Client: The target is a HicB-like antitoxin domain protein from Hyphomicrobiaceae, and the binder is a nanobody of 124 residues, each chain numbered sequentially from its first residue.
Target sequence: MGTMKYVGLLDGSGDVWGVMIPDAPGVHGGGATPEEAIADATSALSEVAAMMAAEGSPIANPRPLPIVLADQSVIDHVAFCGATTVMIPLLSDA
Starting nanobody sequence: QVQLVESGGGLVQAGGSLRLSCAASGRTSNIVFVGWFRQAPGKEREFVAAIDLSDGSTYYADSVKGRFTISRDNAKNTVYLQMNSLKPEDTAVYYCAATAILEEVSDDWFRQYWGQGTQVTVSS

This is the structural model for those sequences.
């Protein structure tokens, strides 16, 4: 199944990691490892997307990576936190 | 590990044309996107155009569609922005940006690299 992917901004160190998704405000992930934070954000995105679809307001399509990274707030977040860019799939069958 | 150098900026009259170049060096094999951004004094940096190097797909801001064309050299280390029908509103510092895969981690992990910028001034 083809999957939409959203830009995620991963930051953290040691055992405290977080992911935010600029095109899905309010969706966040956290965990003790980068992989846990990514998985948590993936689950959160799926839940929010399903809730929005059920309410008749489907989640907006993701913007292309270069466009997301051009937002001033994203540039500032990457600079301040040293965030790494990762792609977060929108999973509809999980 | 990637360096980007922009060139081709300058002063041009409204209605004129310029061609910007973005030359990449270093570990260029992992670059998947190259884009152009611009920043006018007192404004936020804004997206202009981008090209996906894997399949050649191009993206444009609405303000430049039909006037600007992004393209790449077959050598894959240089990306161009052809700017036609230039307007004073196009006056800005133009930045090249490259997105590279962090293959040592995953195909879904990326790092961004930016050039120093080149000035474009469009006079009326």
């Amino acid at each position: 199944m083809g999957t939409m992917k959203y830009v995620g901004l991963l930051d953290g160190s040691g055992d405290v990691w977080g992911v935010m998704i600029p095109d899905a405000p309010g969706v966040h992930g956290g965990g003790a490892t980068p992989e846990e934070a990514i998985a948590d954000a993936t689950s959160a995105l799926s839940e929010v997307a399903a809730m929005m679809a059920a309410e008749g307001s489907p989640i907006a399509n993701p913007r292309p990576l270069p466009i997301v990274l051009a937002d001033q707030s994203v540039i500032d977040h990457v600079a301040f936190c040293g965030a790494t860019t990762v792609m977060i799939p929108l999973l509809s069958d999980a | 590990q990637v360096q980007l150098v922009e060139s081709g900026g300058g002063l041009v009259q409204a209605g004129g044309s310029l061609r910007l170049s973005c030359a990449a060096s270093g570990r260029t094999s992992n670059i998947v996107f190259v884009g152009w951004f611009r920043q006018a004094p007192g404004k936020e940096r804004e997206f202009v155009a981008a090209i996906d190097l894997s399949d050649g797909s191009t993206y444009y801001a609405d303000s430049v569609k039909g006037r600007f064309t992004i393209s790449r050299d077959n050598a894959k280390n240089t990306v161009y922005l052809q700017m036609n029908s230039l307007k004073p509103e196009d006056t800005a510092v133009y930045y090249c940006a490259a997105t590279a895969i962090l293959e040592e981690v995953s195909d879904d992990w990326f790092r961004q690299y930016w050039g120093q910028g080149t000035q474009v001034t469009v006079s009326s």
Which part of the target is in play?

Consultant: A mostly nonpolar surface built from several pieces. Helices supply Pro34, Ile38, Leu65, Pro66, Ile67, Leu69, Ala70, Gln72, Ile75 and Val78; strands supply Lys5, Leu10, Thr84, Thr85, Val86 and Met87; loops add Pro64 and Ala83. Lys5 brings a positive charge. Every structure and outcome here is computed by a prediction model, and none has been tested at the bench.

Client: Start with F33S, in the first binding loop, CDR1. It swaps a large aromatic side chain for a small polar one. What happens to binding of the target when the binder carries it?

Consultant: Binding probably improves, so Ser33 is carried forward. With Phe33, the model cannot settle on how the nanobody sits on the target, so there are no earlier contacts to compare. With Ser33 it finds a placement, in which the serine lightly touches target Pro66. That small contact doesn't explain the gain by itself; a small polar residue may simply suit this spot better than a bulky aromatic one.

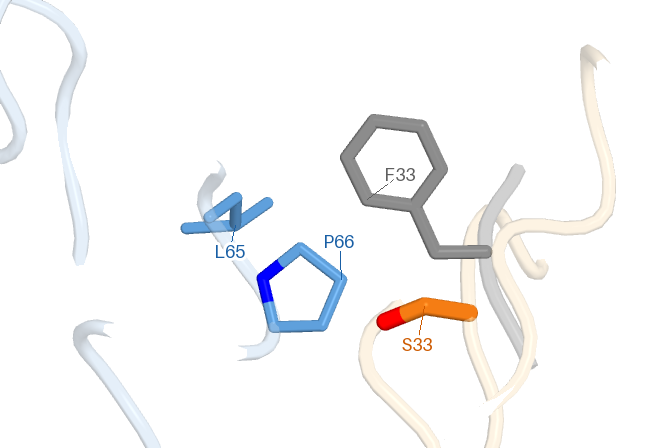
Close-up of F33S, with the new side chain in orange, the old one in gray and target residues Leu65 and Pro66 in blue. In every panel, a dashed line is a polar contact in that particular model; only those that persist from model to model count as bonds in the text.

Client: Next is W109P, in the third loop, CDR3. I need a binder at least as good as the running best. Does this variant clear that bar?

Consultant: No, it is predicted to fall far short, and Trp109 stays. In the running best, that tryptophan lies against target Leu10, Ile38, Thr84 and Val86, filling a largely nonpolar patch. With Pro109 the model no longer gives a trustworthy placement. The likely reason is that proline is too small, and lacks the aromatic surface, to cover the same area.

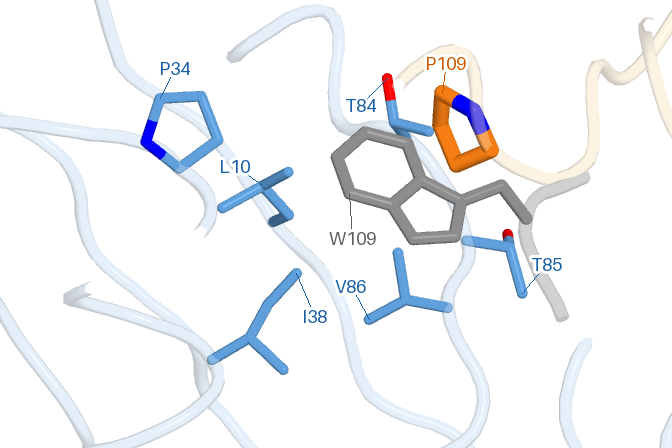
Close-up of W109P, with the variant laid onto the earlier design's pose and target residues Leu10, Pro34, Ile38, Thr84, Thr85 and Val86 drawn.

Client: T99Y is at the start of CDR3 and puts a large aromatic ring where a small side chain was. Is this variant a poorer binder of the target than the running best?

Consultant: Yes, a much poorer binder by prediction, so Thr99 remains. Thr99 rests against target Leu69. With Tyr99 the complex has no dependable predicted arrangement. Size is the plausible problem: the threonine is already in contact with the target, and tyrosine is much larger.

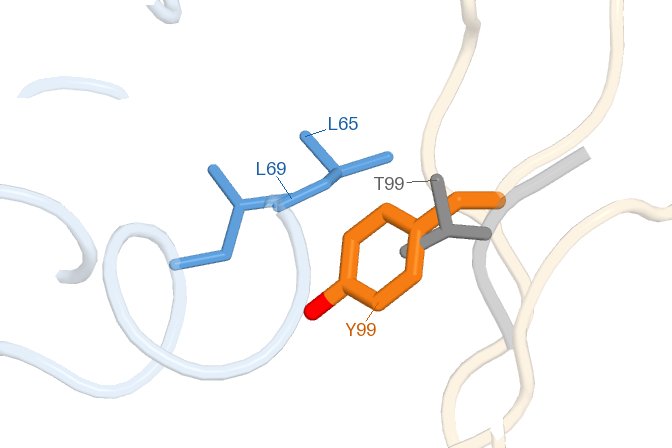
Close-up of T99Y, with target residues Leu65 and Leu69 drawn.

Client: F110W, also in CDR3, trades one aromatic residue for a larger one. If it were the only difference from the running best, would binding remain the same?

Consultant: No, it would be expected to decrease sharply, and the running best is unchanged. Phe110 touches target Leu65, Thr85 and Met87, while its backbone hydrogen-bonds to the backbone of Thr85. For Trp110 the model offers no reliable pose. Both residues are aromatic, so that property alone isn't enough; tryptophan's extra bulk may not fit.

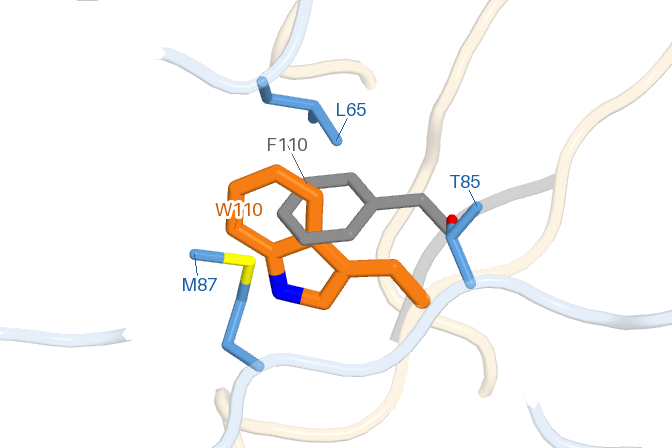
Close-up of F110W, with target residues Leu65, Thr85 and Met87 drawn.

Client: Q112L, near the end of CDR3, replaces a polar side chain with a nonpolar one of similar size. Does the variant gain or lose affinity for the target compared with the running best?

Consultant: It loses affinity, and by a wide margin, according to the predictions; Gln112 is kept. Gln112 sits against target Leu69, a contact that leucine might be expected to make equally well. Yet with Leu112 the predicted placement falls apart. The listed contact doesn't explain this. Losing the polar group may matter, but that is only an inference.

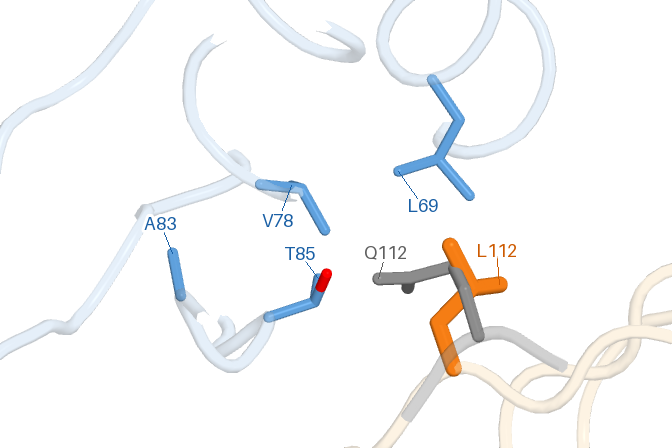
Close-up of Q112L, with target residues Leu69, Val78, Ala83 and Thr85 drawn.

Client: D108I is in CDR3, beside Trp109, and replaces an acid with a nonpolar side chain. What happens to binding of the target when the binder carries it?

Consultant: Binding probably deteriorates badly, so Asp108 stays. Asp108 forms a salt bridge with target Lys5, lies against Met87, and shares a backbone-to-backbone hydrogen bond with Met87. Ile108 leaves the model without a credible pose. Isoleucine has no charge to pair with Lys5, which is the probable weakness.

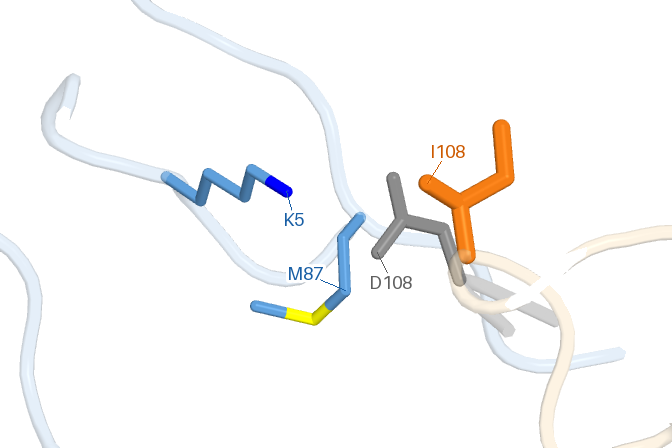
Close-up of D108I, with target residues Lys5 and Met87 drawn.

Client: D108P is at the same position. I need a binder at least as good as the running best. Does this variant clear that bar?

Consultant: No, the prediction puts it far below, and Asp108 holds its place. The contacts at stake are the same: the salt bridge to target Lys5, and the packing and backbone hydrogen bond with Met87. With Pro108 none of them can be read, because no placement is predicted with confidence. Proline, too, is uncharged, so it cannot answer the lysine.

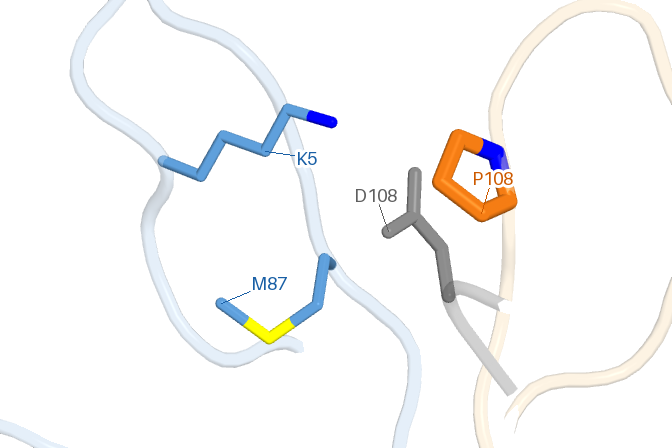
Close-up of D108P, with target residues Lys5 and Met87 drawn.

Client: F110K returns to Phe110 and puts a long, positively charged chain there. Is this variant a poorer binder of the target than the running best?

Consultant: Yes, it is predicted to be far poorer, so Phe110 is retained. The phenylalanine's neighbors on the target are Leu65, Thr85 and Met87, two of them nonpolar. Once Lys110 is in place, the model is unsure where the nanobody goes. A charged group is probably a poor match for those nonpolar neighbors.

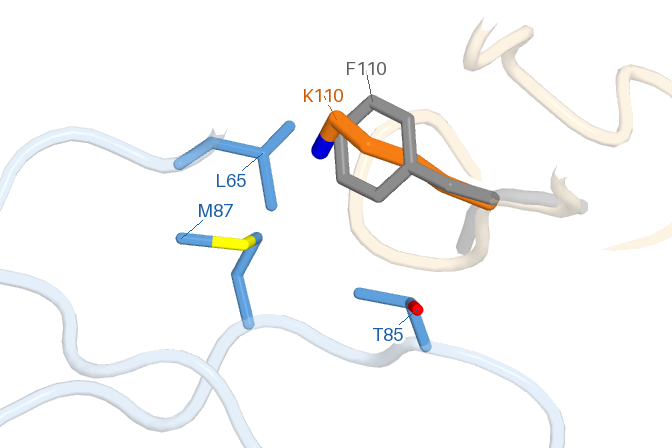
Close-up of F110K, with target residues Leu65, Thr85 and Met87 drawn.

Client: L102I, in the earlier part of CDR3, is a subtle change between two nonpolar side chains of equal size. If it were the only difference from the running best, would binding remain the same?

Consultant: No, it would be expected to increase, and Ile102 joins the running best. Leu102 has only a slight contact with target Thr84, and Ile102 has the same. The contacts therefore give no reason for the improvement. The two side chains differ in shape, not in polarity or charge.

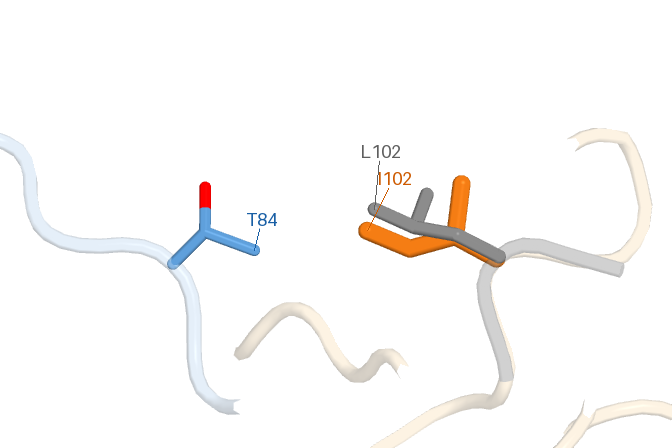
Close-up of L102I, with target residue Thr84 drawn.

Client: I102Q now tests a polar side chain at that position. Does the variant gain or lose affinity for the target compared with the running best?

Consultant: It loses affinity, by prediction, and the running best keeps Ile102. The drop is clear but not among the most severe. Gln102 still grazes target Thr84, just as Ile102 does, so again the contact itself doesn't separate the two. A nonpolar side chain may be preferred here, though this is an inference from the outcome rather than from any visible contact.

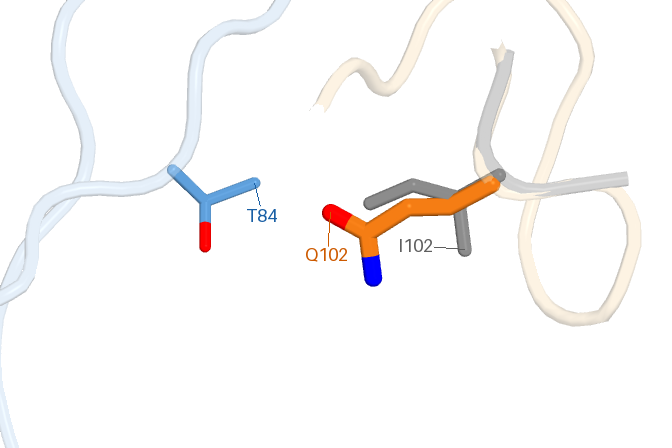
Close-up of I102Q, with target residue Thr84 drawn.

Client: D108M offers a long, flexible, uncharged side chain in place of the aspartate. What happens to binding of the target when the binder carries it?

Consultant: Binding probably deteriorates, so Asp108 stays, although this loss is milder than with isoleucine or proline. Met108 keeps the backbone hydrogen bond to target Met87 and lies against both Met87 and Lys5. What disappears is the salt bridge to Lys5. That suggests nonpolar contact with the lysine doesn't fully replace a charge pair.

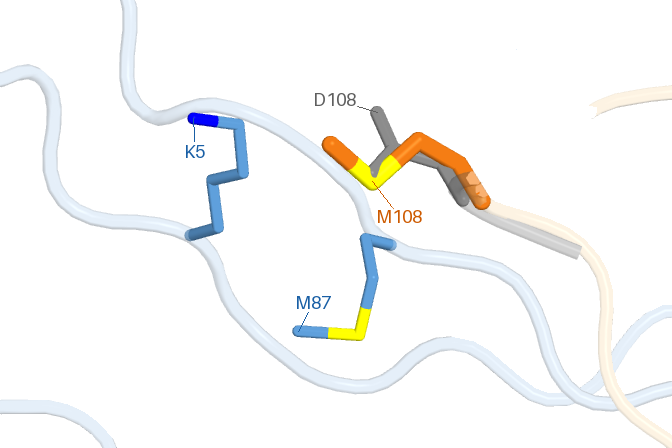
Close-up of D108M, with target residues Lys5 and Met87 drawn.

Client: S54R moves to the second loop, CDR2, and exchanges a small side chain for a long, positively charged one. I need a binder at least as good as the running best. Does this variant clear that bar?

Consultant: Yes, and it is predicted to surpass it, so Arg54 is carried forward. Ser54 has no lasting contact with the target, whereas Arg54 just reaches Leu65. Elsewhere, the nanobody's framework residue Phe47 now rests against target Ile67. Arginine's greater length plausibly accounts for the new touch, but the contacts don't show how much either change contributes.

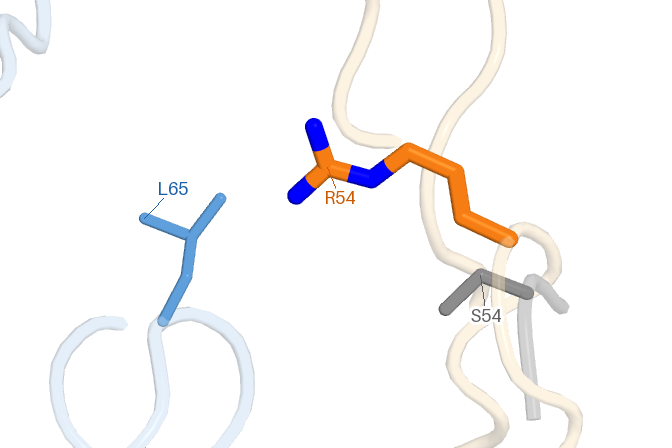
Close-up of S54R, with target residue Leu65 drawn.

Client: D108G removes the side chain at 108 almost entirely. Is this variant a poorer binder of the target than the running best?

Consultant: Yes, a far poorer binder in the predictions, and Asp108 is kept. Gly108 preserves the backbone hydrogen bond to target Met87 but loses the salt bridge to Lys5 and the packing on Met87. Trp109 picks up a contact with target Pro34, while Gln112 loses a hydrogen bond to Thr85. The backbone bond evidently isn't sufficient; the missing charge is a likely part of the cause.

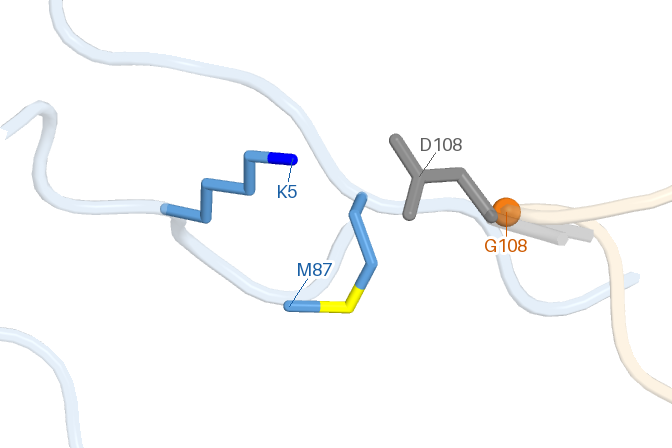
Close-up of D108G, with target residues Lys5 and Met87 drawn.

Client: R54Y goes back to CDR2 and replaces the arginine with an uncharged aromatic residue. If it were the only difference from the running best, would binding remain the same?

Consultant: No, a steep decrease is expected, and Arg54 stays. Tyr54 loses the light touch on target Leu65. Two framework contacts go as well: Phe47 with Ile67, and Trp114 with Ile75. Glu44 gains a contact with target Gln72, which evidently doesn't compensate. Tyrosine lacks arginine's charge and flexible chain, but why the framework contacts shift is not clear.

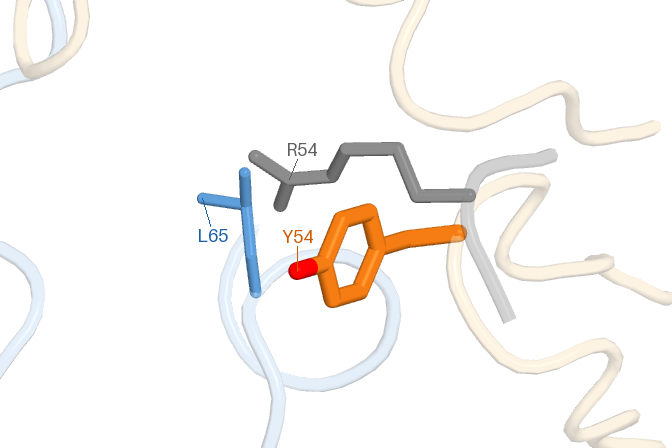
Close-up of R54Y, with target residue Leu65 drawn.

Client: S106G, in the middle of CDR3, removes a small polar side chain. Does the variant gain or lose affinity for the target compared with the running best?

Consultant: It gains affinity, the predictions suggest, and Gly106 enters the running best. Neither Ser106 nor Gly106 has a steady contact with the target, so the interface offers no direct explanation. Glycine does make a backbone more flexible, and that may help the loop, but nothing in the contacts confirms it.

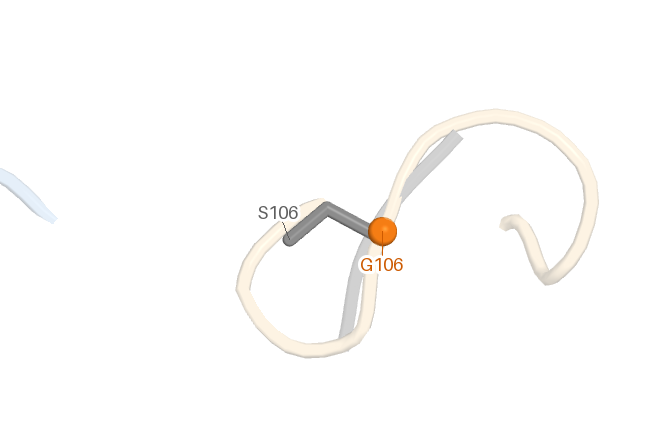
Close-up of S106G, where no target residue is close enough to be drawn.

Client: F110Q places a polar, uncharged side chain at 110. What happens to binding of the target when the binder carries it?

Consultant: Binding probably deteriorates greatly, and Phe110 remains. The phenylalanine's contacts with target Leu65, Thr85 and Met87 have no readable counterpart, since the variant's position on the target can't be predicted with any certainty. Glutamine has neither the aromatic ring nor the nonpolar character that suits Leu65 and Met87.

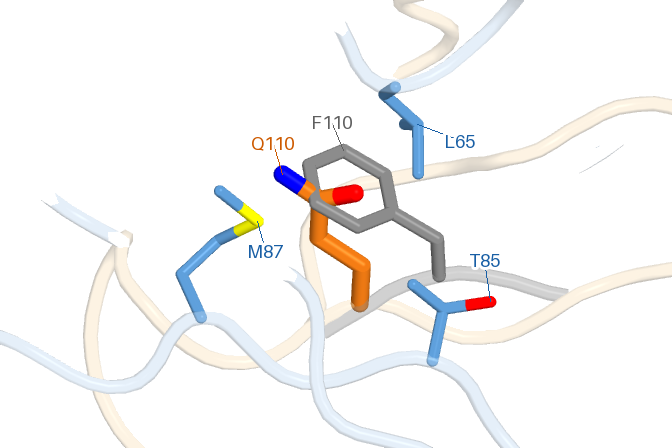
Close-up of F110Q, with target residues Leu65, Thr85 and Met87 drawn.

Client: F110T tries a much smaller side chain there. I need a binder at least as good as the running best. Does this variant clear that bar?

Consultant: No, it is predicted to miss by a long way, so the running best stands. Phe110 covers target Leu65, Thr85 and Met87; with Thr110 the model again loses its grip on the complex. Threonine is probably too small to fill the space the aromatic ring occupies.

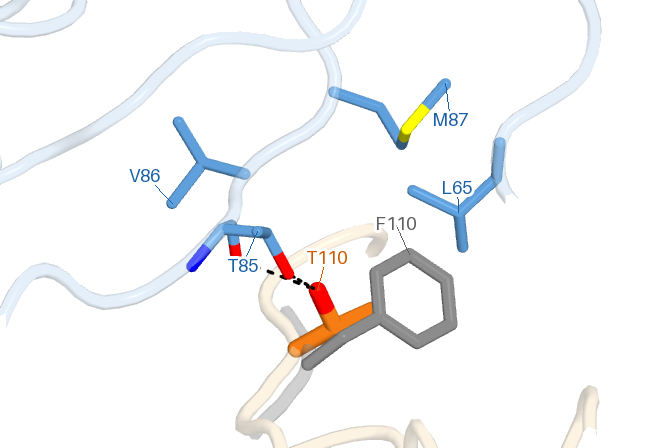
Close-up of F110T, with target residues Leu65, Thr85, Val86 and Met87 drawn.

Client: D108F puts a bulky aromatic side chain in place of the aspartate. Is this variant a poorer binder of the target than the running best?

Consultant: Yes, much poorer by prediction, and Asp108 is retained. The aspartate's salt bridge to target Lys5 and its contacts with Met87 give way to a complex with no convincing pose. Phenylalanine brings bulk but no negative charge, so it cannot pair with the lysine.

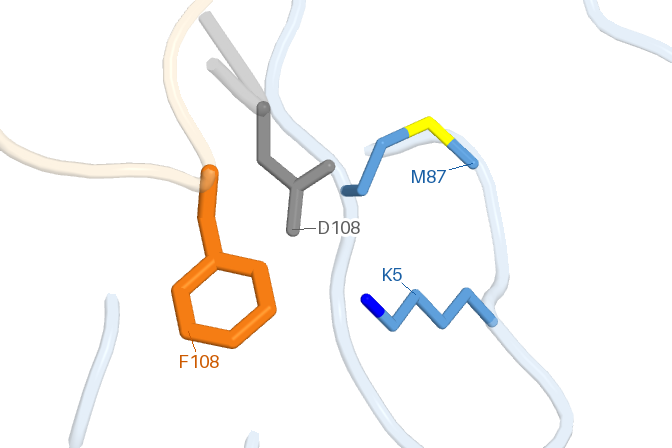
Close-up of D108F, with target residues Lys5 and Met87 drawn.

Client: Which design is the overall best, then?

Consultant: The one carrying F33S + L102I + S54R + S106G, which is predicted to bind far better than the starting nanobody.
Final nanobody sequence: QVQLVESGGGLVQAGGSLRLSCAASGRTSNIVSVGWFRQAPGKEREFVAAIDLRDGSTYYADSVKGRFTISRDNAKNTVYLQMNSLKPEDTAVYYCAATAIIEEVGDDWFRQYWGQGTQVTVSS

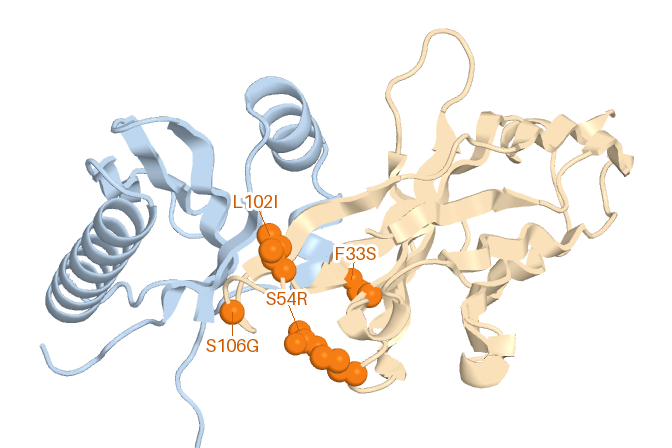
The whole final complex, with the target in pale blue, the nanobody in pale orange and the side chains that differ from the start as orange spheres.

Client: What does this target want from a binder?

Consultant: The predictions favor a CDR3 that combines one negative charge with well-fitted nonpolar contacts. At 108, keep aspartate for target Lys5: all five uncharged replacements are predicted to do worse, methionine least badly. At 109, keep tryptophan over Leu10, Ile38, Thr84 and Val86; proline is the only alternative tried. At 110, keep phenylalanine against Leu65, Thr85 and Met87, since larger, charged, polar and smaller side chains all fail there.

Near Leu69, the predictions favor a small threonine at 99 over tyrosine, and a polar glutamine at 112 over leucine. In the final model, Gln112 also hydrogen-bonds to Thr85. Around these, Phe37, Phe47, Tyr59 and Trp114 supply aromatic contacts with the helical side of the site and nearby Pro64, though none of the four is varied, so their importance is untested even computationally.

The supporting positions call for more caution. Serine at 33, isoleucine at 102, arginine at 54 and glycine at 106 are each favored over the alternatives tried, but their direct contacts are slight or absent. What to avoid is clearer: losing the negative charge at 108, changing the phenylalanine at 110, or putting a bulky ring at 99.